A binder to this site on bacterial UDP-3-O-(3-hydroxymyristoyl)glucosamine N-acyltransferase must satisfy two kinds of surface at once: a helical stretch rich in nonpolar side chains, and a set of loops that mix nonpolar groups with positive charges.

The target sequence is: MVIGENSLIVAQAGISGSTIIGNNVILAGQAGLVGHITIGDNAIVGAQGGVTKSVPANTFVSGYPARPHEAAMRVNACLQSLPKLFETVKELKKKIEELEKK

The starting design, a 75-residue minibinder, is: MSLKMLRLLFVAYDSAKDNPIVGYRGVQIALTLMLDPEYTIDDGIDTFEFLRSEQKDDKKAVKYINEMIEVLKAN

The two are predicted to dock like this:
């Protein structure tokens, strides 16, 4: 495992020994990294991130799987809507079952 | 593809009732597959395999993760 200069690894980050971490990298708490990847210079991995691919330099990734932060924010927004969506799906499933009995 | 993703999402959501960590991760992976055009089915399987390695000592968690992997592998 190689860790570049001025990189910060916050507590409970899980890093494989075969991972290469560049300079000025931030790995926030409880981030998990697979082996045999490279984290580019100035990259940031958000808390609890699941990193299964190399991260380009100057890139902020977050989420599980870790994706560019803007894409991860879209996933997070959808997560917040899921309870209402599942209620709707349950209602539709009941209606379909009622129609199929006829 | 969208039917496969819906099945994955339901399996993940149902598993969250018994294992919130695995369920939440399954939902995150499913939504990423649906919303990120550069994230592939194989990427999803790789991510589930990583999750499985993190949960290796929890046999129920491994069972749920394997079910989700099988959904992705099904034709």
């Amino acid at each position: 495992m190689v860790i570049g200069e001025n990189s910060l690894i916050v507590a409970q980050a899980g890093i494989s020994g075969s991972t290469i971490i560049g300079n000025n990298v931030i790995l926030a708490g409880q981030a998990g990294l697979v082996g045999h990847i490279t984290i580019g210079d100035n990259a940031i991995v958000g808390a609890q991130g699941g990193v299964t691919k190399s991260v380009p330099a100057n890139t902020f990734v977050s989420g599980y799987p870790a994706r560019p932060h803007e894409a991860a924010m879209r996933v997070n927004a959808c997560l917040q809507s899921l309870p209402k969506l599942f209620e709707t799906v349950k209602e539709l499933k009941k209606k379909i079952e009622e129609l199929e009995k006829k | 593809m969208s039917l496969k993703m819906l099945r994955l999402l339901f399996v993940a959501y149902d598993s969250a009732k018994d294992n919130p960590i695995v369920g939440y991760r399954g939902v995150q992976i499913a939504l990423t597959l649906m919303l990120d055009p550069e994230y592939t089915i194989d990427d999803g399987i790789d991510t589930f395999e990583f999750l499985r390695s993190e949960q290796k000592d929890d046999k129920k968690a491994v069972k749920y993760i394997n079910e989700m992997i099988e959904v992705l592998k099904a034709n």

All structures and binding outcomes here are computed predictions, not measurements. Each candidate carries substitutions in the binder and is compared with the baseline, the best design so far.

## Candidate 1: Q28D, T47H, F50Y

Binder Q28 rests on target Y64, T47 on target T52, Y64 and P65, and F50 on target G32, L33, V34, T52 and Y64. Carrying these substitutions, the design is predicted to bind far more weakly than the baseline. No reliable pose emerges. Added charge, bulk or a hydroxyl could each disturb the packing around target Y64.

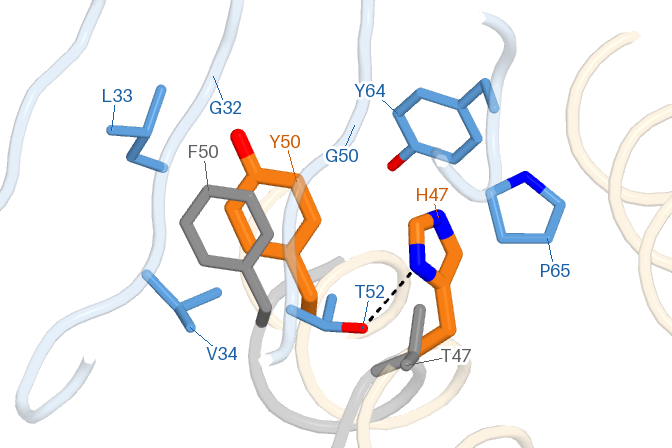
F50Y and T47H near target V34, T52, Y64 and P65, with old side chains gray, new ones orange and target residues blue. Here and below, any dashes link polar atoms that lie close in one sampled model; the description keeps to bonds found in a majority of the models.

## Candidate 2: I29Y, L31V

In the binder's second helix, I29 touches target P65, while L31 lies against target V75, C78, L79 and L82. Introducing the pair is predicted to lower binding sharply. The complex cannot be modelled with confidence. Valine may fall short of the target helix, or tyrosine may crowd the proline.

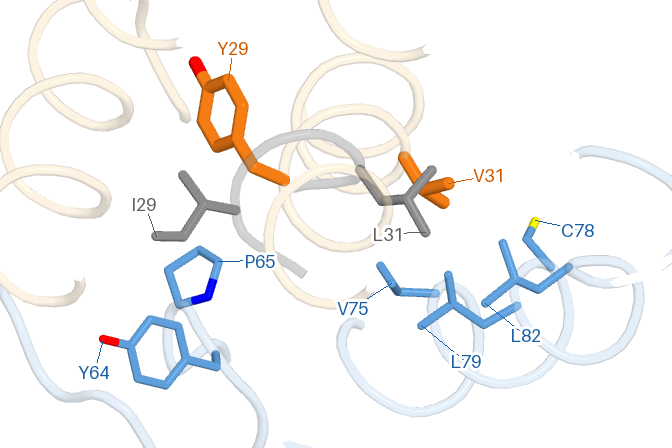
L31V and I29Y with target P65, V75, C78, L79 and L82.

## Candidate 3: R25D, L31Y

Binder R25 leans on target Y64, and L31 covers the nonpolar patch around target C78. The pair is a large predicted loss for binding. With the pose again uncertain, one can only suggest that tyrosine fits the patch poorly or that aspartate cannot replace arginine's long chain.

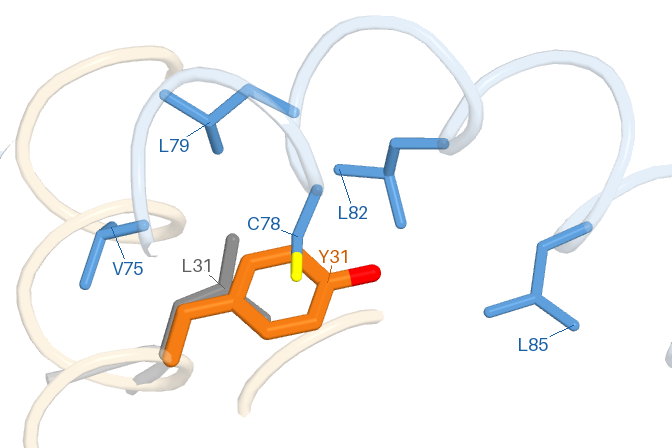
L31Y with target V75, C78, L79, L82 and L85.

## Candidate 4: R25S, T32H, L51A

Binder R25 and L51 both contact target Y64, and T32 meets target P65 and R67. With these substitutions, the design is expected to be a weaker binder. The contacts with Y64 persist and histidine additionally reaches target A71 and V75, but binder L35 leaves target V75 and C78. The larger ring may displace existing nonpolar packing.

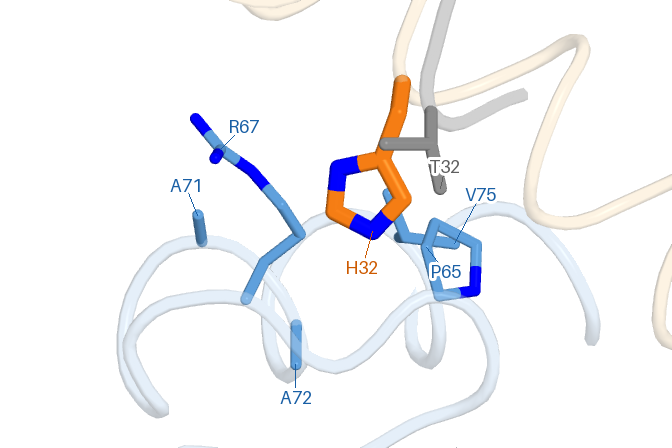
T32H with target P65, R67, A71 and V75.

## Candidate 5: D36I, D43S

Binder D36, in a loop, forms a salt bridge with target R67, and D43, in the third helix, forms another with target K53. Introducing both substitutions is expected to lower binding. Isoleucine settles against target A71 and V75, and serine hydrogen-bonds to K53. These contacts apparently do not repay the loss of both charge pairs.

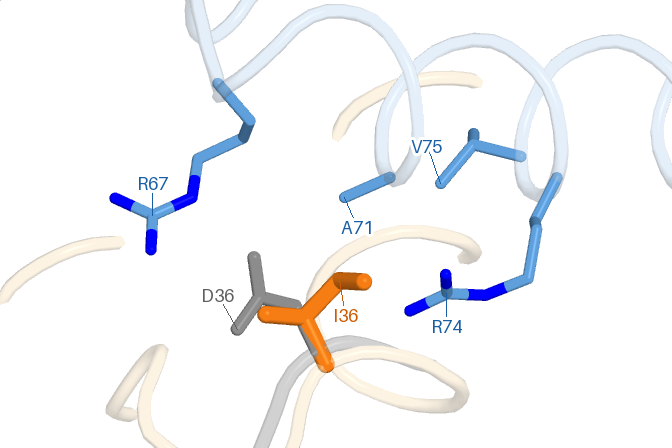
D36I with target R67, A71 and V75.

## Candidate 6: R25M, T47D, F50L

All three original binder residues touch target Y64, with T47 also on target P65 and F50 extending to target G32, L33 and V34. The combination is a large computed loss. No dependable pose results. A carboxylate in a largely nonpolar contact and the removal of an aromatic ring are both plausible causes.

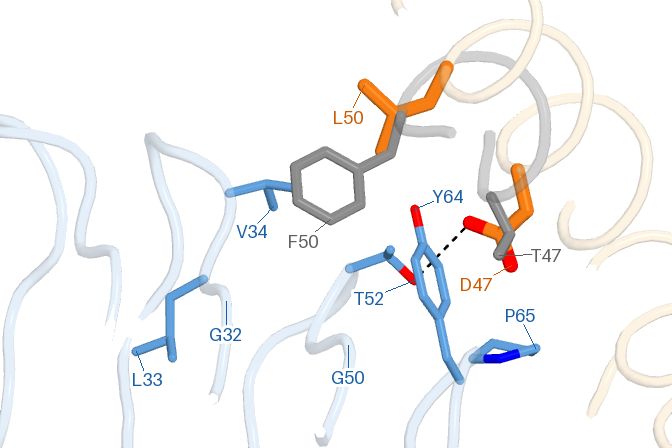
F50L and T47D with target V34, T52, Y64 and P65.

## Candidate 7: R25A, Q28E

Binder R25 and Q28, one helical turn apart, both lie against target Y64. Carrying the pair, the binder is predicted to be much weaker. Its placement is unresolved. Alanine offers the tyrosine less surface, and glutamate may be costlier to shield from water than neutral glutamine.

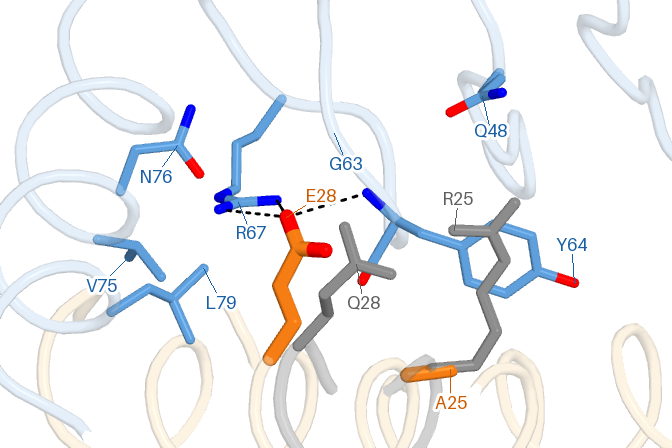
Q28E and R25A with target Y64, R67, V75 and L79.

## Candidate 8: Y24L, V27A, R52K

Binder Y24 contacts target L79, V27 contacts target L79 and L82, and R52 has no stable partner on the target. Introducing the three is predicted to raise binding, and this candidate becomes the baseline. The new leucine and alanine only graze the target, and the lysine still has no steady contact. However, binder L9 gains target V89, and F10 gains target K93 and I96. Smaller side chains may let the first helix seat better, though no single substitution can be credited.

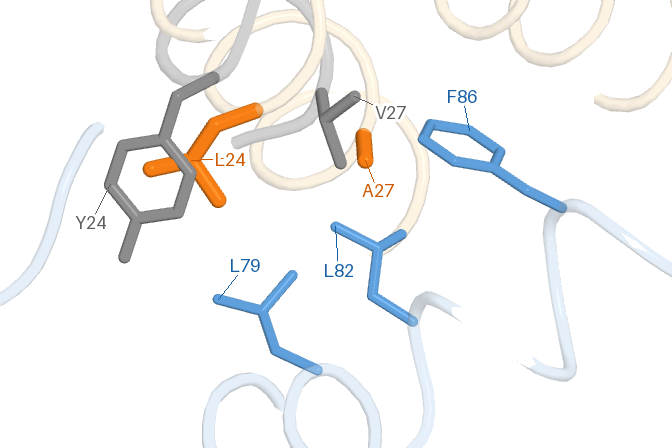
V27A and Y24L with target L79, L82 and F86.

## Candidate 9: L9Y, F10L, F50L

In the new baseline, binder L9 touches target L85 and V89, F10 spans target V89, L92, K93 and I96, and F50 occupies the target's loops. The set is a predicted loss for binding. Tyrosine shifts to target L82 and F86, leucine 10 merely brushes K93, and leucine 50 loses target G32 and L33. Thinner packing at both ends of the site is a likely explanation.

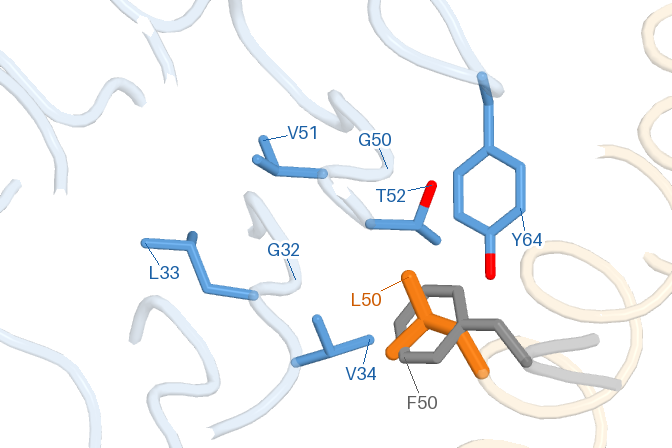
F50L with target G32, L33, V34, T52 and Y64.

## Candidate 10: A12V, Y13E

In the binder's first helix, A12 touches target F86, and Y13 lies across target F86, V89 and K90. Carrying the pair, the design is predicted to bind more strongly, and it becomes the baseline. Both new residues keep the same partners, so the contacts do not explain the gain. Valine may cover F86 more fully, and glutamate may suit the nearby target lysines.

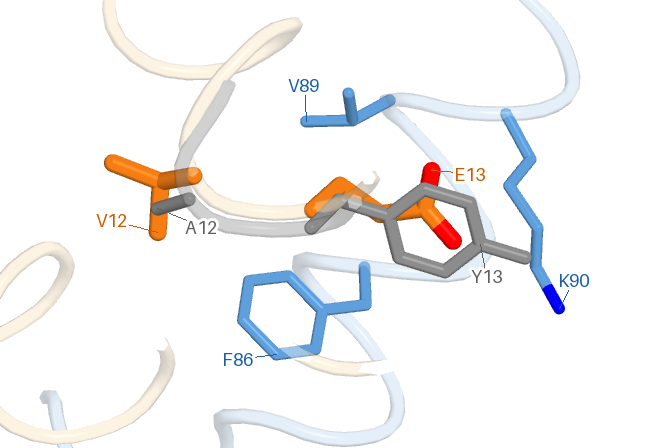
Y13E and A12V with target F86, V89 and K90.

## Candidate 11: F50E, E54D

Binder F50 reaches from target G32 to Y64, and E54 hydrogen-bonds to that tyrosine. Introducing the pair is expected to lower binding greatly. Glutamate 50 retains only target V34, and aspartate 54 makes no lasting contact. Charge probably suits the phenylalanine's site poorly, while aspartate seems too short to reach Y64.

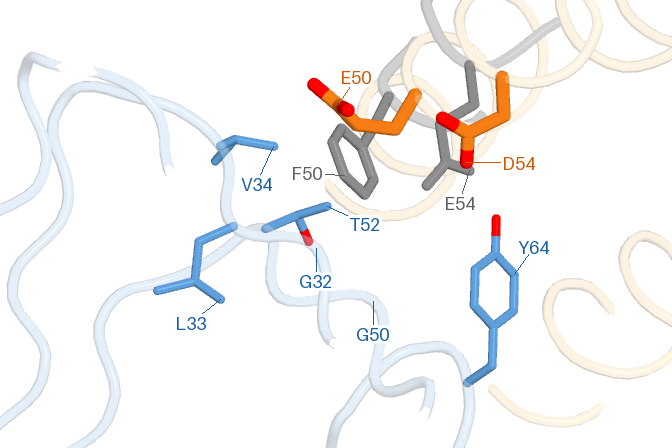
F50E and E54D with target V34, T52 and Y64.

## Candidate 12: F10W, L35G, D43W

Binder F10 rests on target V89, K93 and I96, L35 on target V75 and C78, and D43 pairs with target K53. The combination is a large predicted loss. Tryptophan 10 misses I96, and glycine loses the target altogether. Tryptophan 43 touches target T52, K53 and R67 but cannot form a salt bridge. Glycine may also destabilize the second helix.

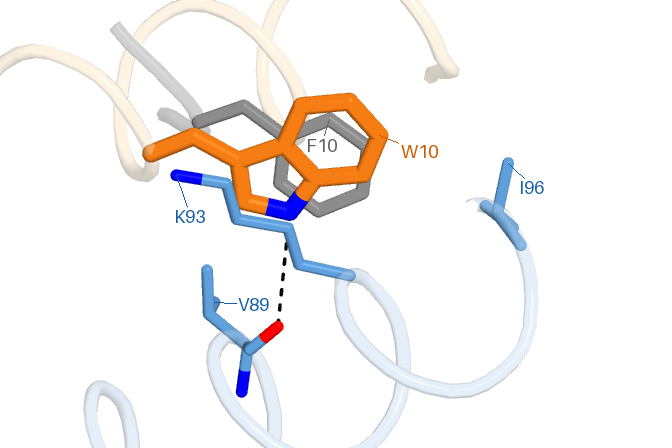
F10W with target V89, K93 and I96.

## Candidate 13: F10K, L35D, F50D

Binder F10, L35 and F50 anchor separate helices, near target V89, C78 and V34 respectively. With these substitutions, the binder is computed to be far weaker. No credible pose is found, plausibly because three nonpolar contacts now carry charges that favor water.

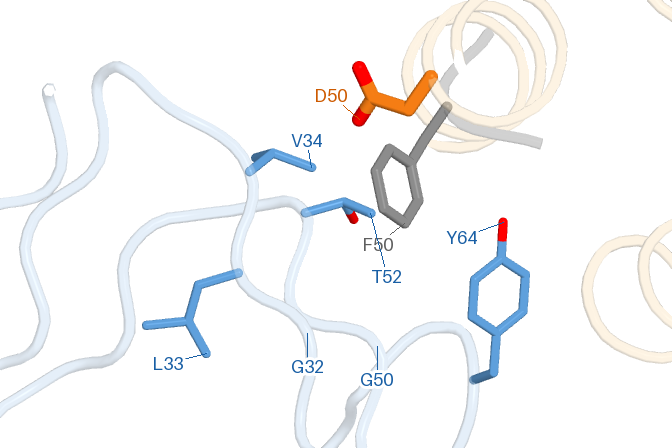
F50D with target G32, L33, V34, T52 and Y64.

## Candidate 14: F10L, D46E

Binder F10 contacts target V89, K93 and I96, while D46 only skims target T52. Introducing the pair is predicted to leave binding about the same, and the baseline stands. Leucine keeps V89 and K93, and glutamate reaches T52 and forms a salt bridge with target K53. Meanwhile, binder D14 loses its bridge to K93, so gains and losses may cancel.

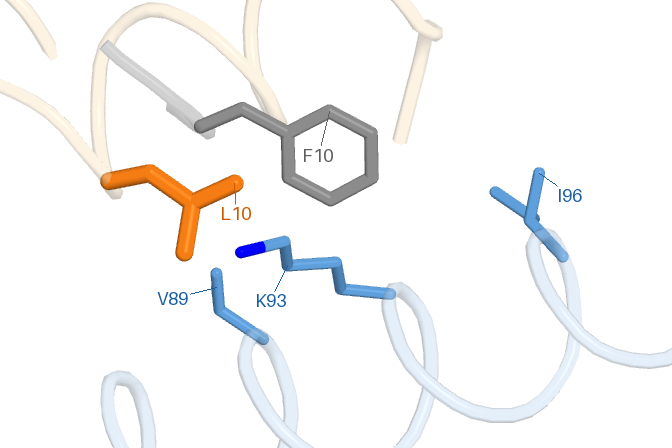
F10L with target V89, K93 and I96.

## Candidate 15: D14N, L31I, F50R

Binder D14 pairs with target K93, L31 covers target V75, C78 and L79, and F50 sits among the target's loops. The set is a large computed loss. Isoleucine preserves leucine's contacts, but asparagine loses K93 and arginine touches only target G32 and T52. The lost salt bridge and aromatic packing are therefore the likelier causes.

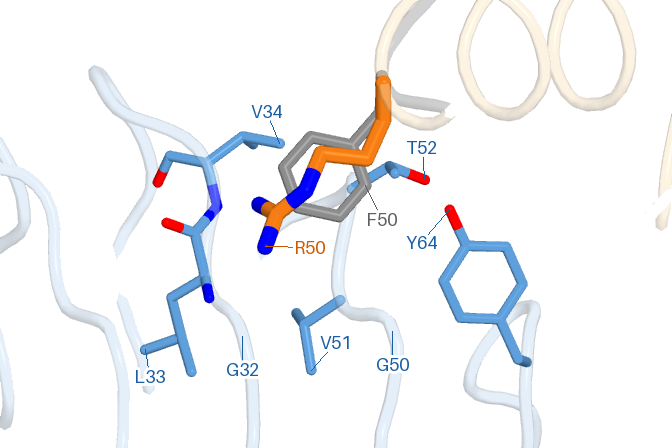
F50R with target G32, V34, T52 and Y64.

## Candidate 16: F10D, D36Q, L51I

Binder F10 lies on the target helix at V89, K93 and I96, D36 pairs with target R67, and L51 touches target Y64. Carrying these substitutions, the design is expected to bind more weakly. Aspartate 10 takes over the bridge to K93 from binder D14, glutamine hydrogen-bonds to R67 and the backbone of target A71, and isoleucine keeps Y64. The new polar contacts seem not to replace the lost packing and charge pairing.

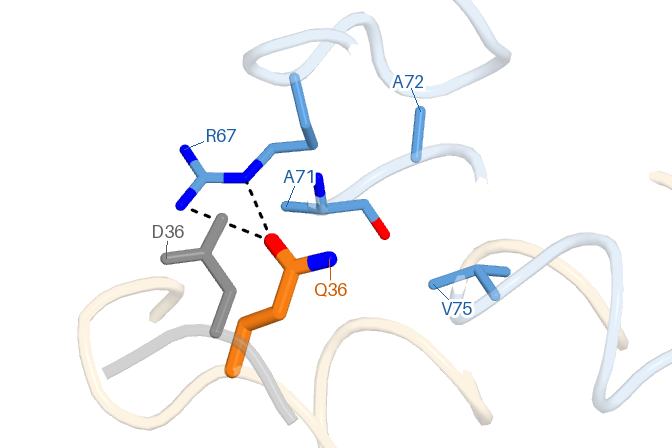
D36Q with target R67, A71 and V75.

## Candidate 17: A27L, F50D, E54D

Binder A27 touches target L82, while F50 and E54 both engage target Y64. Introducing the three is expected to lower binding steeply. Leucine moves to target L79, aspartate 50 keeps only target V34 and T52, and aspartate 54 loses contact. As in candidate 11, releasing Y64 from both positions may be responsible.

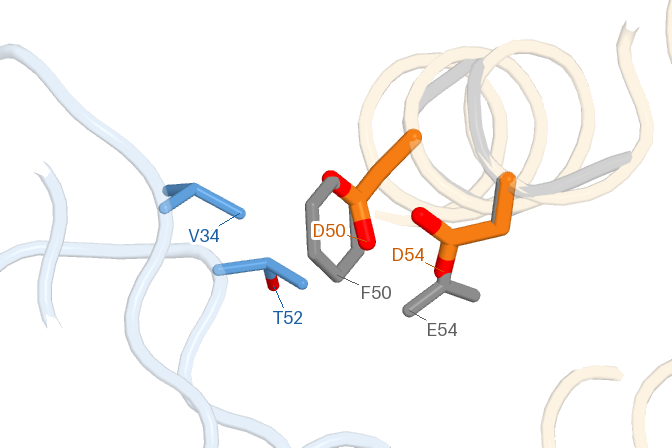
F50D and E54D with target V34 and T52, the old binder laid onto the new pose.

## Candidate 18: L31M, F50V

Binder L31 contacts target V75, C78 and L79, and F50 contacts target G32, L33, V34, T52 and Y64. The pair is a large predicted loss. Methionine gives up V75, and valine holds only T52. Both are nonpolar, which suggests that size and shape matter as well as hydrophobicity.

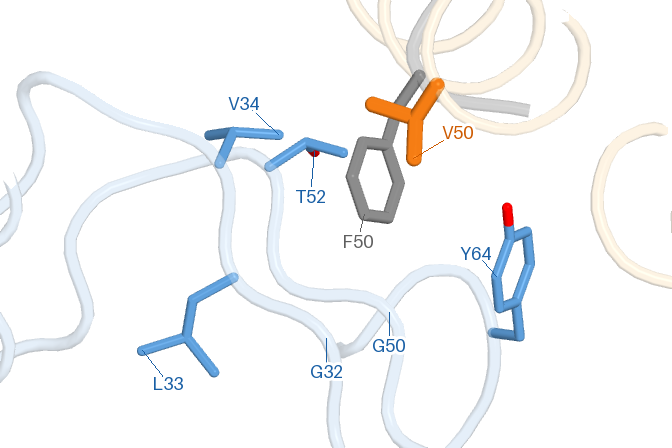
F50V with target G32, L33, V34, T52 and Y64.

## What the target asks of a binder

The best design is candidate 10, which carries A12V, Y13E, Y24L, V27A and R52K. It is predicted to bind far better than the start, with a confidently modelled interface.

Its sequence is: MSLKMLRLLFVVEDSAKDNPIVGLRGAQIALTLMLDPEYTIDDGIDTFEFLKSEQKDDKKAVKYINEMIEVLKAN

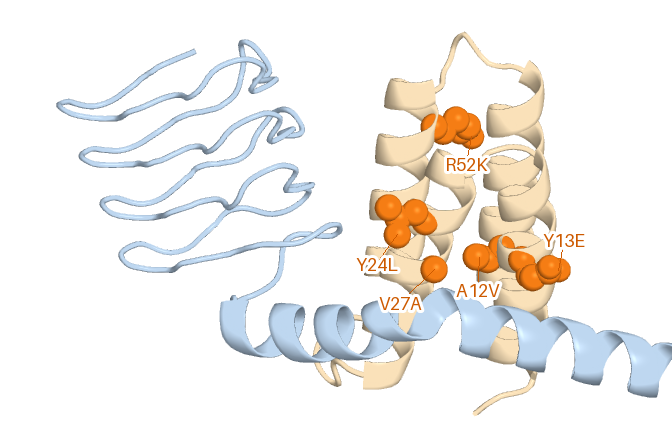
The final complex, with the target pale blue, the binder pale orange and side chains that differ from the start as orange spheres.

The predictions favor phenylalanine at binder position 50, against target G32, L33, V34, T52 and Y64, and leucine at 31 and 35, against the target helix around C78. Every candidate altering these positions fares worse, although always with other substitutions present. Target Y64 is further enclosed by binder R25, Q28, T47, L51 and E54, the last long enough to hydrogen-bond to it.

Along the rest of the target helix, the predictions favor leucine at binder position 24 with alanine at 27, and valine at 12 with glutamate at 13. Position 10 suits a nonpolar residue, either phenylalanine or, alongside D46E, leucine. Acidic side chains at binder positions 14, 36 and 43 complement target K93, R67 and K53. The changes to avoid, on these predictions, are placing charge at the nonpolar anchors, shrinking the ring at position 50, and trading away the salt bridges to target R67 and K53.